# Reading mutations in a minibinder against a DUF4429 protein

Target, a DUF4429 domain-containing protein from Alphaproteobacteria: MKARGTNGQFELDGKQLIIHRKGILASMSQDGGGEVTVPVLHIKAIEFRSASIFRSGYLRVVVEGENQSGTGLWQATRDPYAVMFKLGRQQRAFKKFRDSLEKSMVKQARRQR

Starting binder, 94 residues: MSKLFEKYSEEFLVELKRKLKEKLEEEFIEILEENGLELNEELEREFDIYFDIEHARFLNFLEENPEIDLEVAIQFMEDIVSFFFYKIVRRLKQ

Here is the predicted structure of the unmutated complex.
């Protein structure tokens, strides 16, 4: 399952969250954007901010053992574990992705036993 | 502008402008489509004019704020330009 935003893409692949960086600056790099893989079991929380006509929204995952201080648009813009999105089709896709990720987190936590 | 070129090459800024314009025009088309509208020559001209104005403001903003992270500055510009797109849509649906 995938959700493509303005500066990246989330992909949920069974037990793993894959985060692709796809912003303008990444597209200007010879190596392209980066990829980060996070086990769903290491995700402690989801931070979701709806988009509006004034500002982009974001989906940010809080990862065990990572230093992710602060909240808000500025921090999310720079956070490798966050992806930004616009109001409309993108926001609908990110809400659906959040719901699927939450279900995967519950499923993986139950299997941890 | 001379302070801006101390941090960013002219070549880099030209390419950044091109990429910004491409991405923002794609976003404009998407917003129009979401609202049952299509890009036409008049709207393209409006976009071109507005983009040049906001891009000039963006460069001035970078020069006035040399400490700002470029990715954050780009996000501010995208949000400002996106707001303009919603205003156009609101006007066209009146």

The target's site combines nonpolar side chains (I24, L25, M28, I53, F54, W74, M84, L87), polar ones (T6, N7, S27, S56, T77) and positive charges (R55, R78, K86, R89, R92). The binder faces it mainly with helices 2 and 4.

All structures and binding outcomes here are computed, not measured. Each mutant is compared with the parent sequence, the best design up to that point. Mutations are always in the binder, and target residues are marked as such.

## L16Q and Y86I

Would you expect L16Q with Y86I to loosen the binder's hold?

Prediction: Yes, greatly. In the parent, L16 rests against target M28, and Y86 against target I53 and L87. The mutant cannot be placed reliably. Losing nonpolar surface at either position could be responsible.

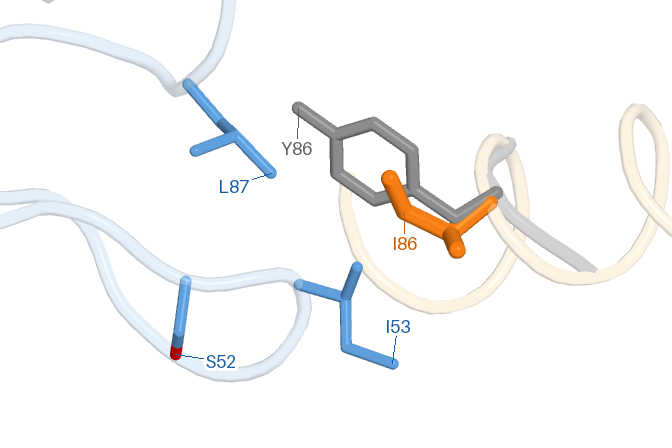
Y86I overlaid on the parent's pose near target I53 and L87, with the old side chain gray, the new one orange and target residues blue. These views use one predicted model apiece and draw its polar contacts as dashes; the description keeps to bonds found in a majority of the models.

## E33L, Q75E and S82Y

Do E33L, Q75E and S82Y give the target a stronger partner?

Prediction: No, a weaker one, with an uncertain binding position. The parent's E33 pairs with target R89, while Q75 and S82 hydrogen-bond to target S56 and K86 respectively. All these polar links are put at risk together.

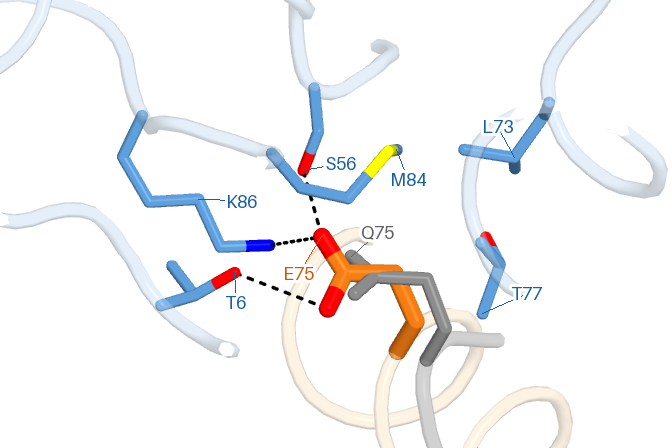
Q75E with target S56, T77 and M84.

## E27K and E78L

Is the effect of E27K with E78L on affinity enhancing, neutral or detrimental?

Prediction: Strongly detrimental. E27 forms a salt bridge with target K86, which E78 only grazes. No dependable pose emerges, perhaps because trading two acids for a lysine and a leucine makes this face less welcoming to a positive charge.

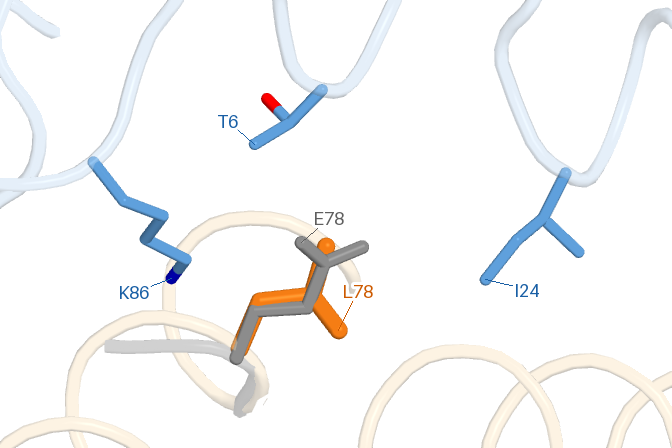
E78L overlaid on the parent's pose near target T6, I24 and K86.

## E30K, D79E and S82N

Does the E30K, D79E, S82N mutant bind more tightly than the parent sequence?

Prediction: No, far less tightly, and its placement is unresolved. D79 normally engages target R55, S56 and K86, and S82 bonds to that same lysine. Longer side chains may disrupt this network, while K30 could repel nearby target R89.

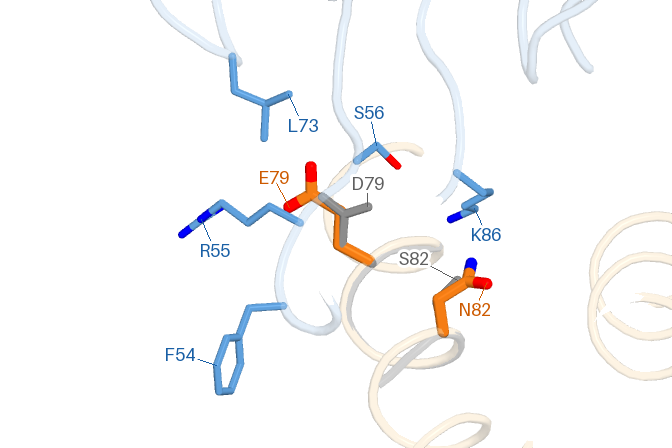
D79E and S82N overlaid on the parent's pose near target R55, S56 and K86.

## Q75F

Would you expect Q75F to loosen the hold?

Prediction: Yes, it loosens. Phenylalanine keeps contact with target T77 and M84 and reaches target N7, but cannot reproduce glutamine's hydrogen bond to target S56. That bond appears to be worth more than the added bulk.

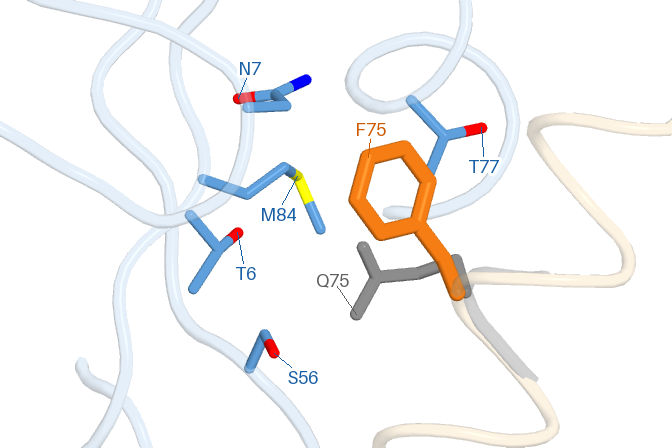
Q75F with target N7, S56, T77 and M84.

## E27Y, E34D and N40T

Do E27Y, E34D and N40T make a stronger partner?

Prediction: Yes, a stronger one, and it becomes the parent sequence. Y27 gives up the salt bridge to target K86, lying against that lysine and hydrogen-bonding to the backbone of target L87. D34 keeps the salt bridges to target R89 and R92, and E30 settles against that R89. Position 40 makes no lasting contact. The credit cannot be divided among the mutations.

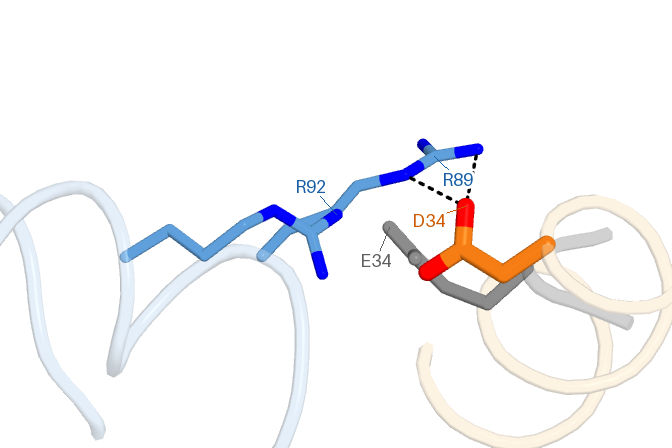
E34D with target R89 and R92.

## K19L, E30G and V72I

How would you classify K19L, E30G and V72I together: enhancing, neutral or detrimental?

Prediction: Detrimental. L19 still meets target I24 and M28, and I72 still meets target W74, T77 and R78. G30, however, almost loses touch with target R89, and glycine tends to destabilize helices. Either could outweigh a new salt bridge from E71 to target R78.

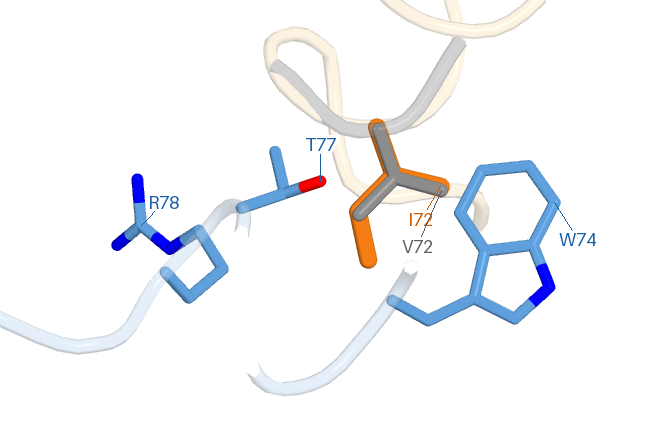
V72I with target W74, T77 and R78.

## Y27D and S82E

Does the Y27D, S82E mutant bind more tightly?

Prediction: No, much less tightly. Both parent residues contact target K86, so acids might seem suitable, yet the model finds no convincing arrangement. Complementary charge alone is apparently not enough.

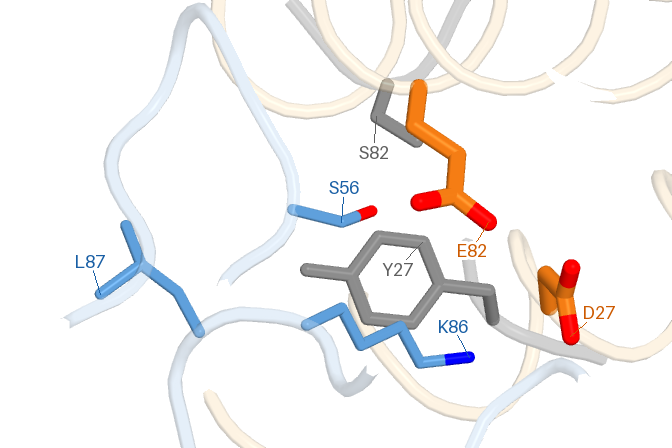
Y27D and S82E with target S56, K86 and L87.

## S82M

Would you expect S82M to loosen the hold?

Prediction: Yes, it loosens. Methionine touches target K86 but lacks serine's hydrogen bond to it, and Y27 loses its bond to the backbone of target L87. A small polar side chain seems to suit this spot.

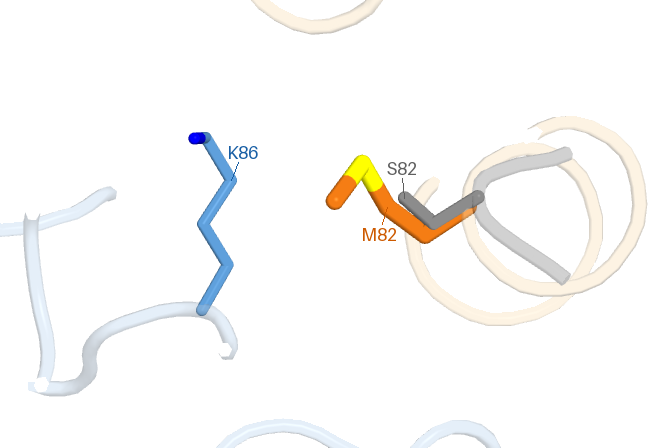
S82M with target K86.

## E30I, F76Y and Y86L

Do E30I, F76Y and Y86L give the target a stronger partner?

Prediction: No, a far weaker one, without a trustworthy pose. In the parent, E30 lies against target R89, F76 against target W74, and Y86 against target I53 and L87. Both mutants that replace Y86 fare badly, but neither isolates it.

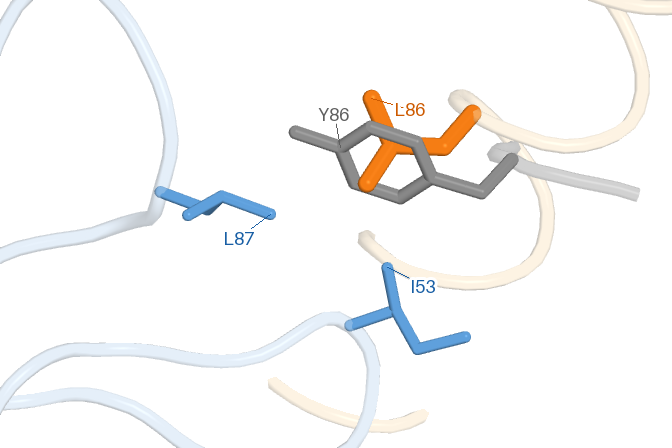
Y86L with target I53 and L87.

## Y27D

Is Y27D alone enhancing, neutral or detrimental for affinity?

Prediction: Roughly neutral, so the parent stays. Aspartate gives up the backbone bond to target L87 but forms a salt bridge with target K86, plausibly an even trade. K23 leaves target T6 and sits near the like charge of target K86. This result implicates S82E, at least alongside D27, in the earlier double mutant's decline.

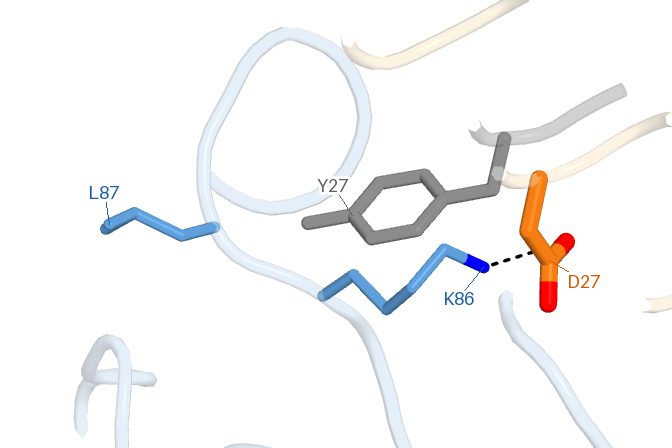
Y27D with target K86 and L87.

## D79E and F83L

Does the D79E, F83L mutant bind more tightly?

Prediction: No, less tightly. E79 keeps the hydrogen bonds to target S56 but loses aspartate's contact with target R55 and its salt bridge to target K86. L83 still touches target I53 and F54. The longer acid may fit poorly, though the smaller leucine could also contribute.

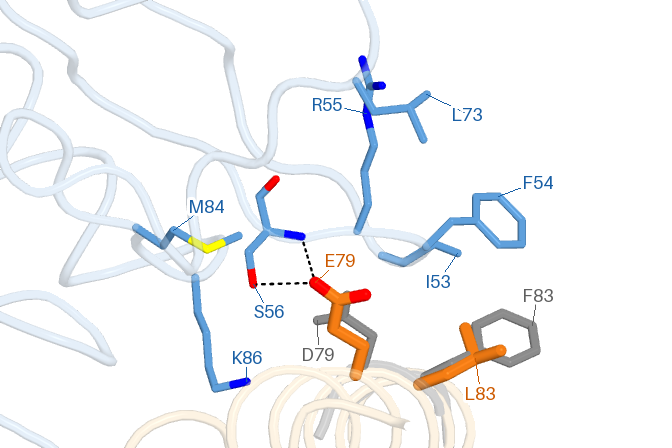
D79E and F83L with target I53, F54, R55, S56 and K86.

## E15D, D34E and E71P

Would you expect E15D, D34E and E71P to loosen the hold?

Prediction: Yes, it loosens. D15 and P71 retain contact with target M28 and L25 respectively. E34 keeps the salt bridge to target R92 but loses the one to target R89. That loss may matter, as may proline's constraint on helix 4.

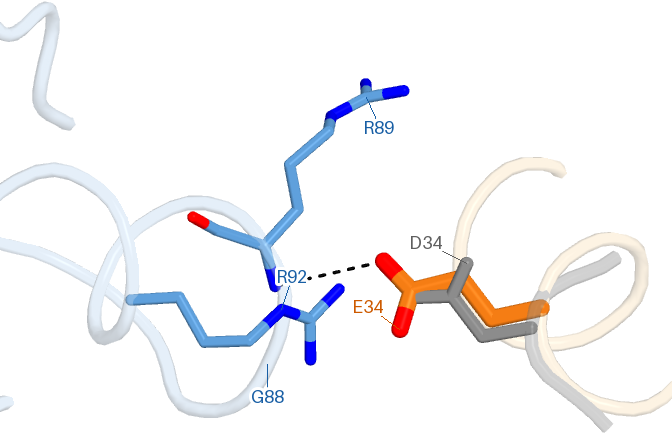
D34E with target R89 and R92.

## K23Q

Does K23Q give the target a stronger partner?

Prediction: Yes, a much stronger one, which becomes the parent sequence. Glutamine stays against target I24 but drops lysine's contacts with target T6, while K19 gains a hydrogen bond to target S27. These shifts hardly explain so large a gain. Removing a positive charge near target K86 may relieve repulsion.

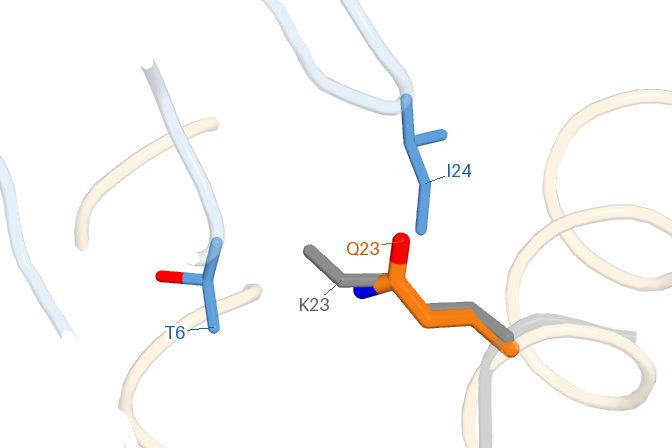
K23Q with target T6 and I24.

## E30V

Would you class E30V as enhancing, neutral or detrimental?

Prediction: Strongly detrimental. Valine still touches target R89, and D79 regains a salt bridge to target K86, but the hydrogen bonds from K19 to target S27 and from Y27 to target L87 disappear. Glutamate probably suits both the neighboring arginine and the helix better than an uncharged, branched residue does.

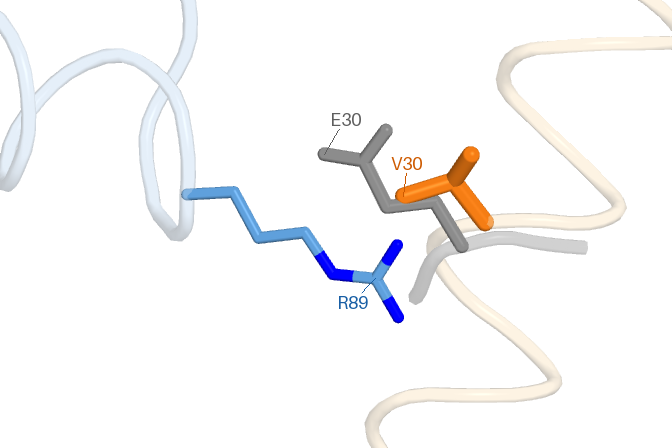
E30V with target R89.

## L20E and E78S

Does the L20E, E78S mutant bind more tightly?

Prediction: Yes, more tightly, and both mutations are carried forward. E20 preserves leucine's contact with target I24. In this parent, E78 forms a salt bridge with target K86; S78 instead hydrogen-bonds to it through side chain and backbone, and D79 takes up the charge pairing. Q23 also bonds to the backbone of target T6. A better fit around the lysine is plausible, but neither mutation is tested alone.

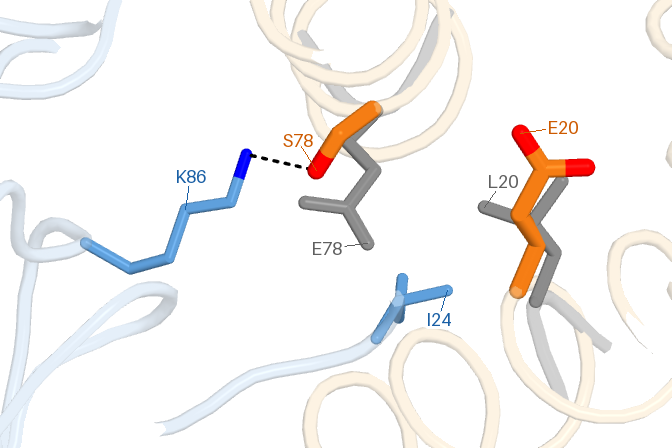
L20E and E78S with target I24 and K86.

## I74V

Would you expect I74V to loosen the hold?

Prediction: No, the hold is about the same, and the parent stays. Valine loses contact with target L25 and just brushes target I24, and Q23 loses its bond to target T6. New contacts from E71 to target L25 and from K19 to target S27 may compensate.

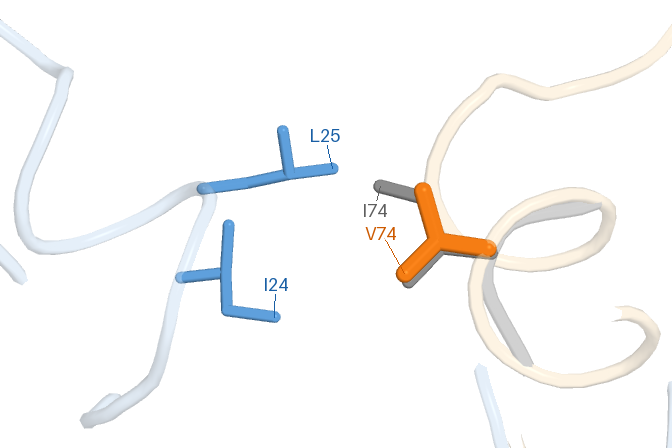
I74V with target I24 and L25.

## What this target wants from a binder

The best design carries L20E, K23Q, E27Y, E34D, N40T and E78S. It is predicted to bind far better than the starting binder, with a confidently modelled interface.

Final binder: MSKLFEKYSEEFLVELKRKEKEQLEEYFIEILEDNGLELTEELEREFDIYFDIEHARFLNFLEENPEIDLEVAIQFMSDIVSFFFYKIVRRLKQ

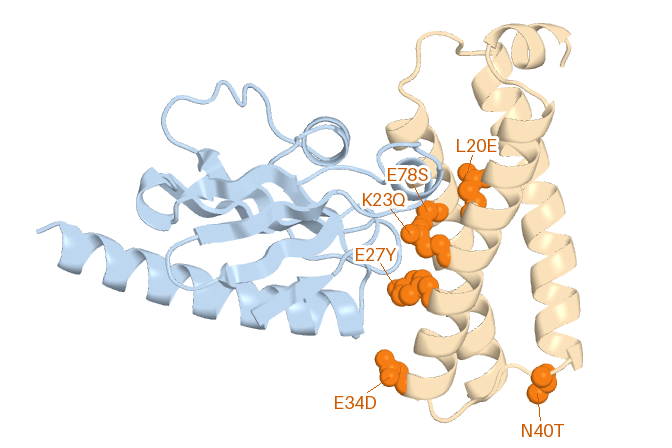
The final complex, with the target pale blue, the binder pale orange and side chains that differ from the start as orange spheres.

The predictions favor a close polar fit around target S56 and K86: glutamine at binder position 75, aspartate at 79, and serine at 82 and possibly 78. Tyrosine and aspartate serve about equally at 27, and neutral glutamine is much preferred to lysine at 23. Acids at 30, 33 and 34 face the target's R89 and R92 patch, while D69 pairs with target R78.

Nonpolar contacts complete the modelled interface. F12 and L16 cover target M28, L70 and I74 meet target L25, V72 meets target W74, and F83 and Y86 flank target I53. Valine is tolerated at 74, but support for the other residues comes only from contacts or combined mutations.

The predictions argue against phenylalanine at 75, bulkier side chains at 82 and valine at 30. Less certainly, they discourage lengthening D79, replacing Y86 with an aliphatic residue, or adding lysines opposite the target's positive charges.